# Shaping a minibinder against a DUF371 protein

The target is a DUF371 domain-containing protein from Thermoprotei, and the sequence here may represent just one domain. Its binding site is a stretch of strands with exposed hydrophobic side chains, bordered by loops rich in charged and polar residues. Every structure and every verdict on binding below is computed, and none is measured.

Target sequence: MASLTKKRPRVIERILAKGHKNVKATHRTTLEVTKDKYLTPRGDCIIAISANKAASDLSESFKYYLKKPGSILVVVLRSGTLQDTVVARGSPNLLLSSPRSIVIRKSRYIDERTIAIEANKAAIDINRELIRKLKSREATLEILLMVFTI

Starting binder, a helical minibinder of 91 residues: DFEKILDDYDEQKDKVVKRTKKEFKKVGGKHPVTPKLYKKLFAIAKKEVLKNKELMKLAKMIAKELGMDQDNLNAFIATLIKNITIYIASQ

Co-folded model of the target and the binder:
């Protein structure tokens, strides 16, 4: 029997990534998670590497809802008992085409990596204890992406 | 459980959207929505969100589950109000 209730599809993505000794997370307006296996100290927006998903890897359903007018993206960053949360907006103008990384921005700027804009936090704003833990390749970051729509 | 909280949240959010549309029409709301009408619509959306105690309770439960601090919850609610306004204005 088909359910006629309020069952909306869950609009959730999970990404797993790793720390790195060169994680600084000092960028004032962006936050990035990359599939790259390397990180130099110049990558000051990157909080984690070796991610299993980039923008292009997000599911078709997730991309659809993230691009709806008036979407909210909640980003939960977790490693062990440490976590932090970012609240941001989706946009119909998102490209979601980068095979390499995801970026969350305080601004409205959009490129192929951008999954959210007008965020309340960038790399510098993330819990420093969480960032300290992510300065090790042994640390695993779980990233939960959750979309809320009208 | 969390999935039920999300379902209930969506239900209350839909009620707020419906009521906001109704209240907007009562004050002469029409399309296209001018900047003056947009300000009225935003005020109505804000009022309807904040007065729906069940929606606000469910938003707080979601915030707790997702590790939102007070600033995150405030941003979530502010964004919800803005998004309801934009959604209705674009119809």

In the starting model, binder helix 1 runs past target R8, R10 and M146, the end of helix 3 covers target V74 and F148, and helix 4 lies across target I72, V87 and R89. Each candidate carries one mutation in the binder and is compared with the incumbent, the best design so far.

1. G67H changes a loop glycine whose backbone hydrogen-bonds to target T85. The candidate ranks level with the incumbent and is not kept. Histidine preserves that bond, and it also leans against target Q83 and hydrogen-bonds to it. There seems to be room for a side chain here, but little reward.

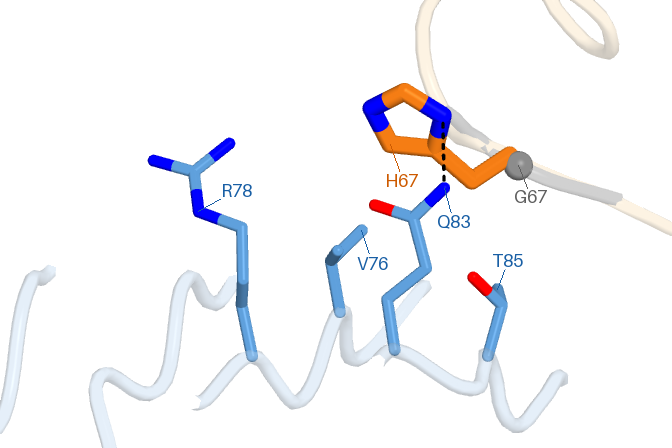
G67H near target V76, R78, Q83 and T85, with the old side chain in gray, the new one in orange and target residues in blue. These views use one predicted model apiece and draw its polar contacts as dashes; a bond that most other predictions lack is treated as absent in the text.

2. L80Q replaces a helix 4 leucine that only grazes target I72 and I150. The predicted effect is neutral, so leucine stays. Glutamine rests against target I72, while binder I84 picks up contact with target I150 and binder N83 loses it. Binder K82 also slips off target R89. These small shifts may cancel.

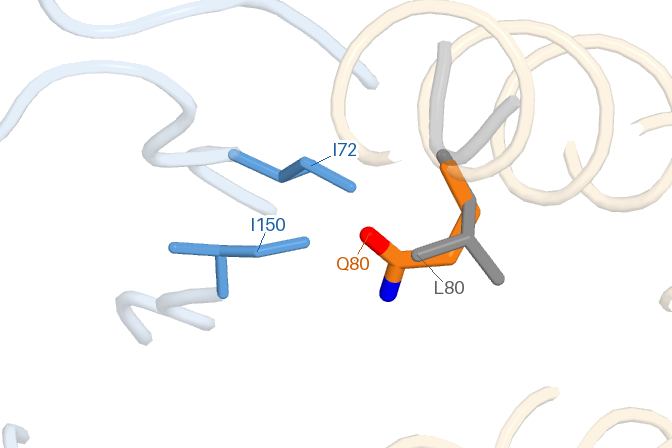
L80Q with target I72 and I150.

3. N72S shortens a helix 4 asparagine that lies against target T85 and V87 and hydrogen-bonds to target N120 and the T85 backbone. This candidate ranks better and becomes the incumbent. Serine keeps the hydrogen bonds and gives up the packing. That suggests the packing is dispensable, although the contacts alone do not explain the gain.

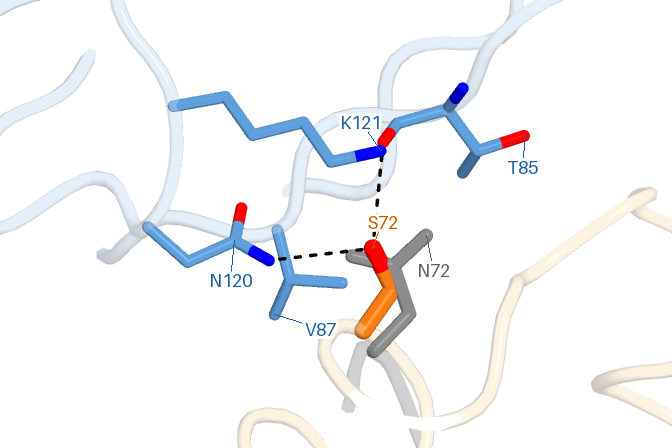
N72S among target T85, V87, N120 and K121.

4. E3D trims a helix 1 glutamate that sits against target R10 and forms a salt bridge with it. The ranking holds steady, and glutamate remains. Aspartate still makes the bridge and adds a backbone hydrogen bond, though binder D10 loses its own bridge to that arginine. Either acid appears to serve.

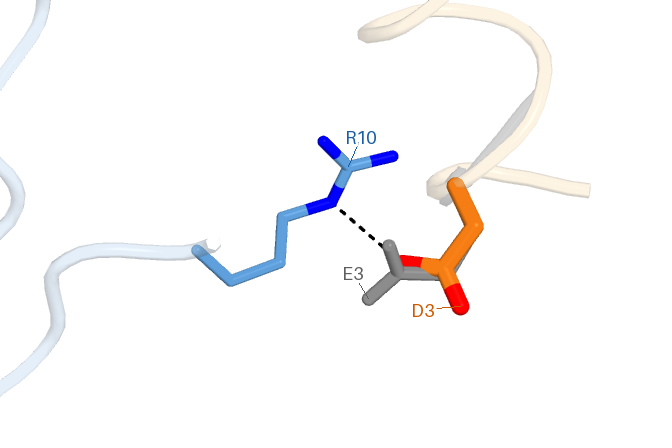
E3D beside target R10.

5. D1S alters the binder's first residue, which has no lasting contact with the target. The predicted effect is negligible, and the incumbent stands. Serine makes no lasting contact either.

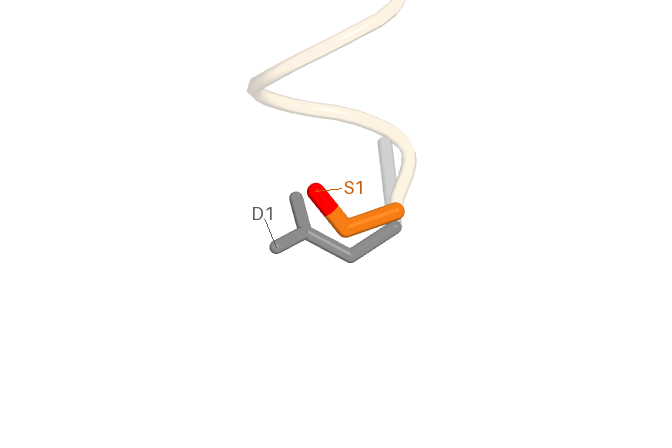
D1S, with no target residue close enough to draw.

6. E65P puts proline in helix 3, replacing a glutamate that does not engage the target. The candidate ranks alongside the incumbent and is set aside. Proline just brushes target R78. It often disrupts helices, so the tolerance may reflect its place near the end of this one.

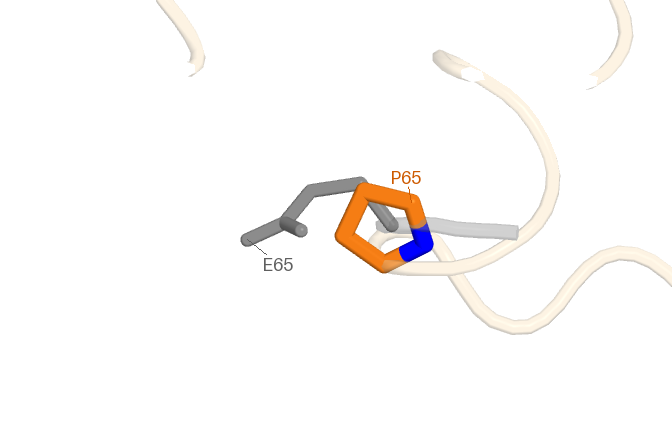
E65P, with no target residue within drawing range.

7. E11A removes a helix 1 charge that has no consistent partner on the target. The ranking is essentially unchanged, so glutamate stays. Alanine suits a helix but also finds no partner.

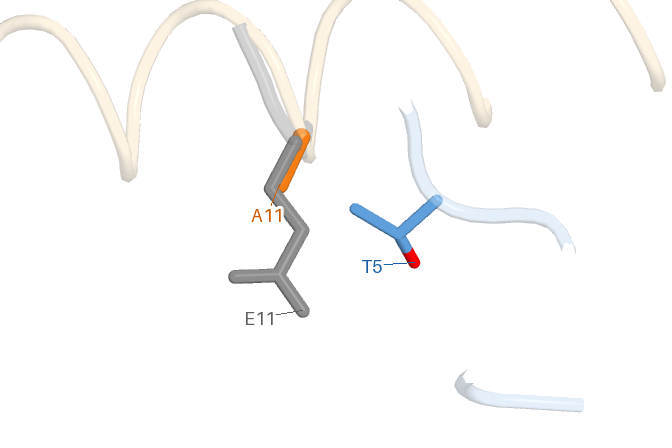
E11A with target T5.

8. A75F enlarges a helix 4 alanine that touches target V87 and N120. The predicted effect is neutral, and alanine is retained. The ring keeps those contacts and reaches target A119, but binder S72 loses its hydrogen bond to the target T85 backbone. The added surface may be offset by that disturbance.

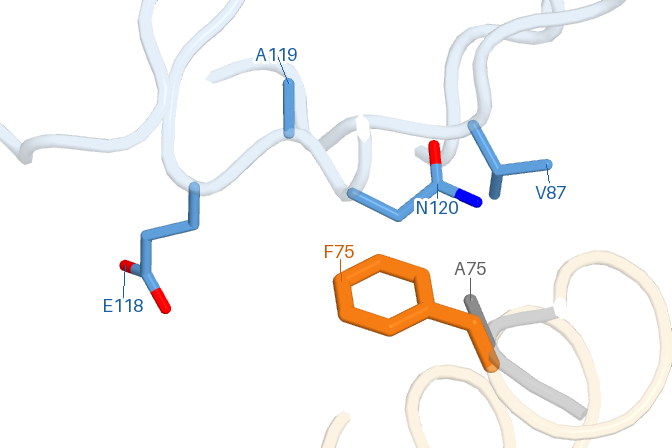
A75F near target V87, E118, A119 and N120.

9. D10S replaces a helix 1 aspartate that forms a salt bridge with target R10. The candidate ranks neither better nor worse and is dropped. Serine holds no contact, but its neighbors rearrange: binder L6 and D7 switch from target R10 to R8, and binder F2 moves from target M146 to L4. With other acids and arginines nearby, this bridge looks replaceable.

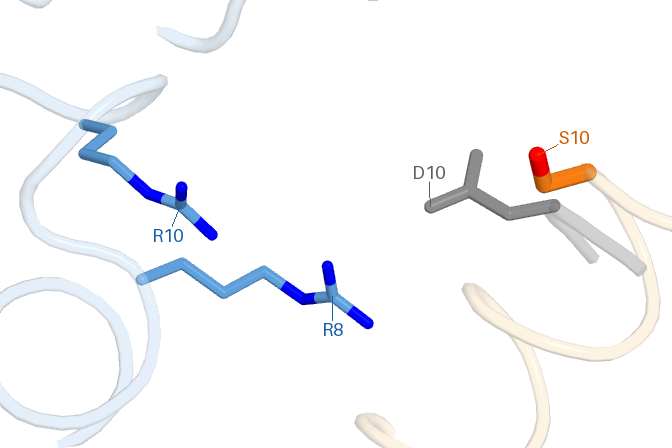
D10S with target R8 and R10.

10. S72L swaps out the serine that hydrogen-bonds to target N120 and the T85 backbone. The candidate ranks far worse, and serine stays. Leucine presses against target T85 and V87, but its side chain cannot form hydrogen bonds. Binder M68 also loses touch with target V74, and binder D7 loses its bridge to target R10. A bulky nonpolar group probably leaves polar partners unsatisfied and unsettles the surrounding fit.

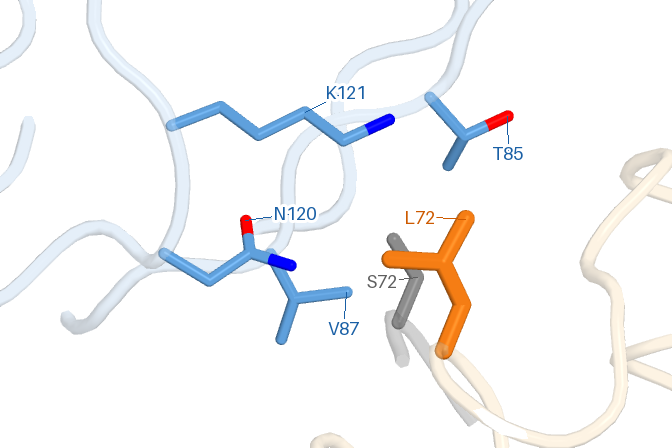
S72L among target T85, V87, N120 and K121.

11. S72D puts an acid in place of that same serine, the partner of target T85 and N120. The predicted effect is about nil, so the incumbent holds. Aspartate keeps the bond to target N120 and takes over a salt bridge to target K121 from binder D69, but it loses the T85 bond and sits near the like-charged target D84. Serine and aspartate both bond to N120, which leucine cannot, so polarity seems important. The starting asparagine bonds there too, however, so polarity is not the whole explanation.

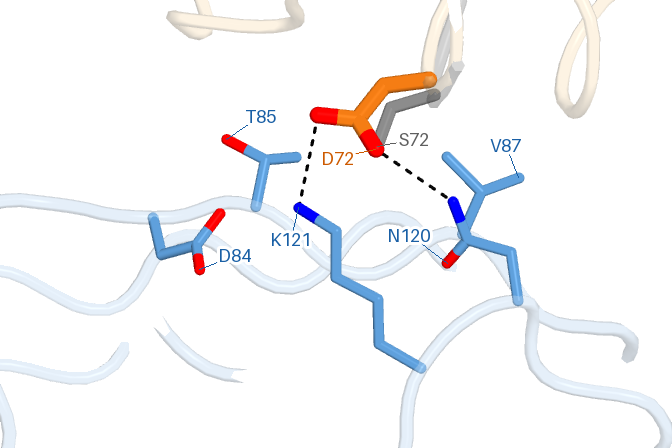
S72D among target D84, T85, V87, N120 and K121.

12. L66R changes a helix 3 leucine that nestles against target V76, M146 and F148 while its backbone hydrogen-bonds to target T85. The predicted effect is negative, and leucine is kept. Arginine touches target V76 and L144 but gives up M146, F148 and the backbone bond. Binder F2 loses target M146 as well, and a new bridge from binder D10 to target R8 does not make up the difference. A charged side chain is likely a poor cover for this hydrophobic patch.

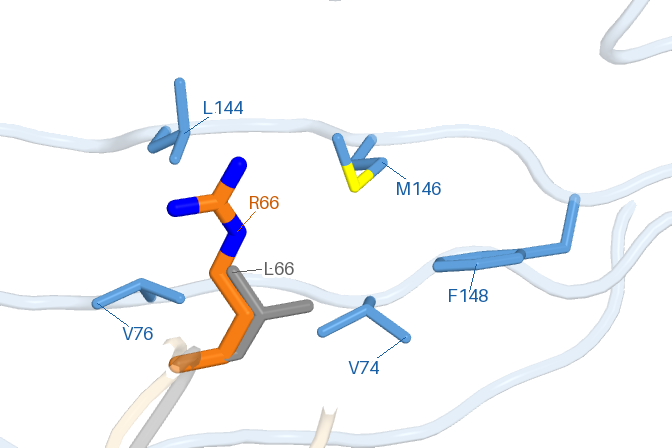
L66R with target V74, V76, L144, M146 and F148.

13. Q12E adds a charge at a helix 1 position that makes no regular contact with the target. The candidate ties with the incumbent and goes no further. Glutamate stays clear of the target too, which probably explains the tie.

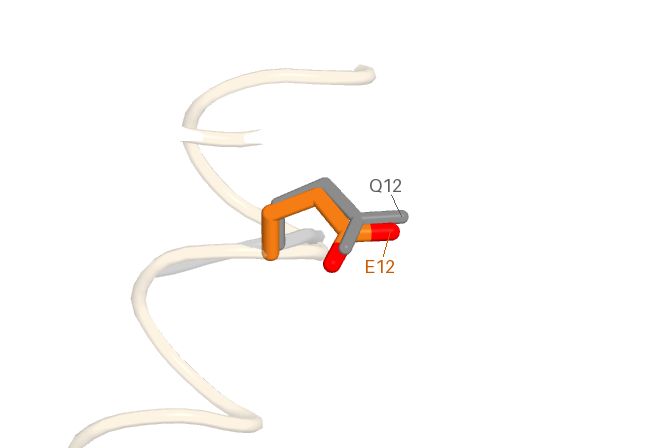
Q12E, with no target residue near enough to show.

14. N83G removes a helix 4 side chain that lies against target G70 and I150 and hydrogen-bonds to target R89 and the G70 backbone. The predicted effect is positive, making this the new incumbent. Glycine itself only skims target G70 and I150, but binder L80 now meets target I72, binder I84 meets target I150, and binder K13 hydrogen-bonds to the I150 backbone. Losing the side chain may let the helix settle closer, helping its neighbors by more than the lost bonds are worth.

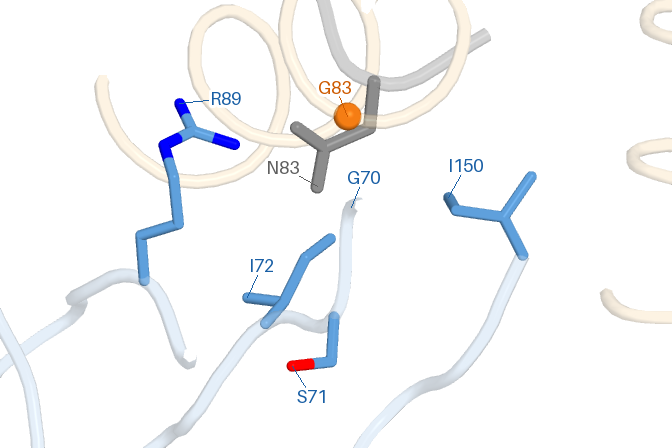
N83G near target G70, S71, I72, R89 and I150.

15. D71E lengthens a helix 4 aspartate that makes only glancing contact with target N120. The ranking does not shift appreciably, and aspartate remains. Glutamate brushes target N120 and K121 without forming a salt bridge, so the extra reach seems to buy nothing.

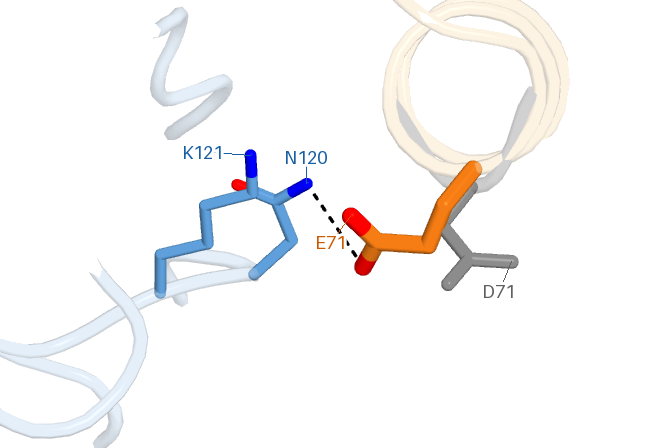
D71E beside target N120 and K121.

16. E54K reverses a charge on helix 3, at a position with no persistent target contact. The predicted effect is neutral, and the mutation is not carried forward. Lysine is similarly unengaged, so the target is probably indifferent to this charge.

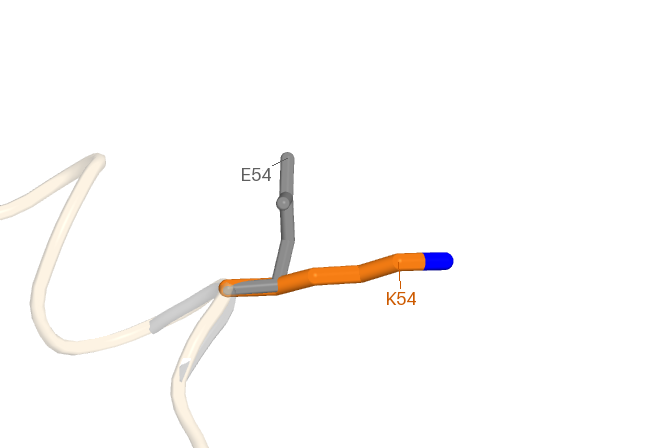
E54K, with no target residue close enough to appear.

17. L66D replaces the leucine that lies on target M146 and F148 and bonds through its backbone to target T85. The candidate ranks far worse and is discarded. The binder shifts position, and aspartate forms a salt bridge with target R10 in place of leucine's contacts. Binder E3 loses that arginine, and binder L6 loses target M146. Since both charges fare badly here, the likely cause is the loss of hydrophobic cover.

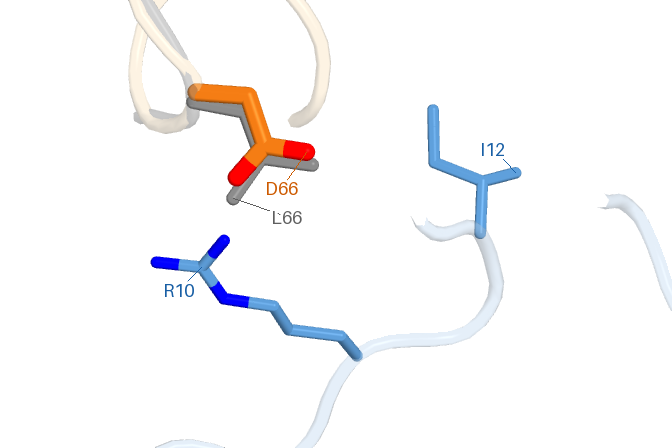
L66D with target R10 and I12, shown with the old binder overlaid on the new pose.

The best design overall is candidate 14, which carries N72S and N83G. It ranks far better than the starting binder, and its interface is predicted with confidence.

Final sequence: DFEKILDDYDEQKDKVVKRTKKEFKKVGGKHPVTPKLYKKLFAIAKKEVLKNKELMKLAKMIAKELGMDQDSLNAFIATLIKGITIYIASQ

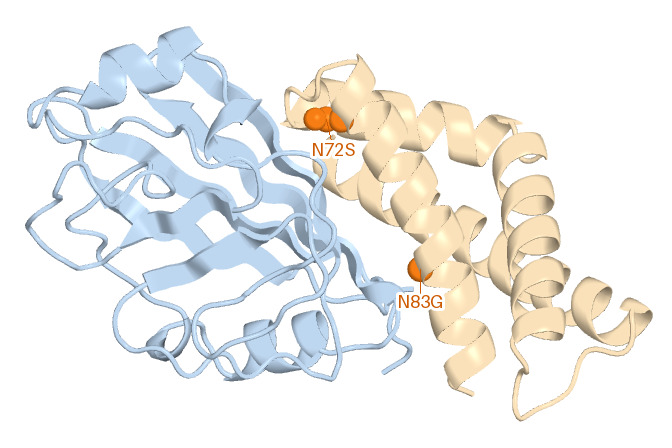
The final complex, with the target in pale blue, the binder in pale orange and side chains that differ from the start as orange spheres.

What does this target want from a binder? The predictions favor hydrophobic cover for its strands. Binder L66 on target M146 and F148 is the clearest case, and a charge of either sign should be avoided there. Binder F2, L6, Y9, I62, M68 and F76 extend that cover in the model, reaching target I72, V74 and V87 as well, though none is tested by mutation.

Along helix 4, the predictions favor a small polar residue at binder position 72 that can hydrogen-bond to target N120. Serine or aspartate suits it, and leucine should be avoided. At binder position 83 they favor glycine over asparagine, apparently so that nearby side chains can reach target I72 and I150.

At the rim, acids on helix 1 pair with target R8 and R10, but the exact arrangement seems flexible. Extra contacts from binder positions 67 and 75 bring no predicted gain, and neither do the mutations tried away from the interface.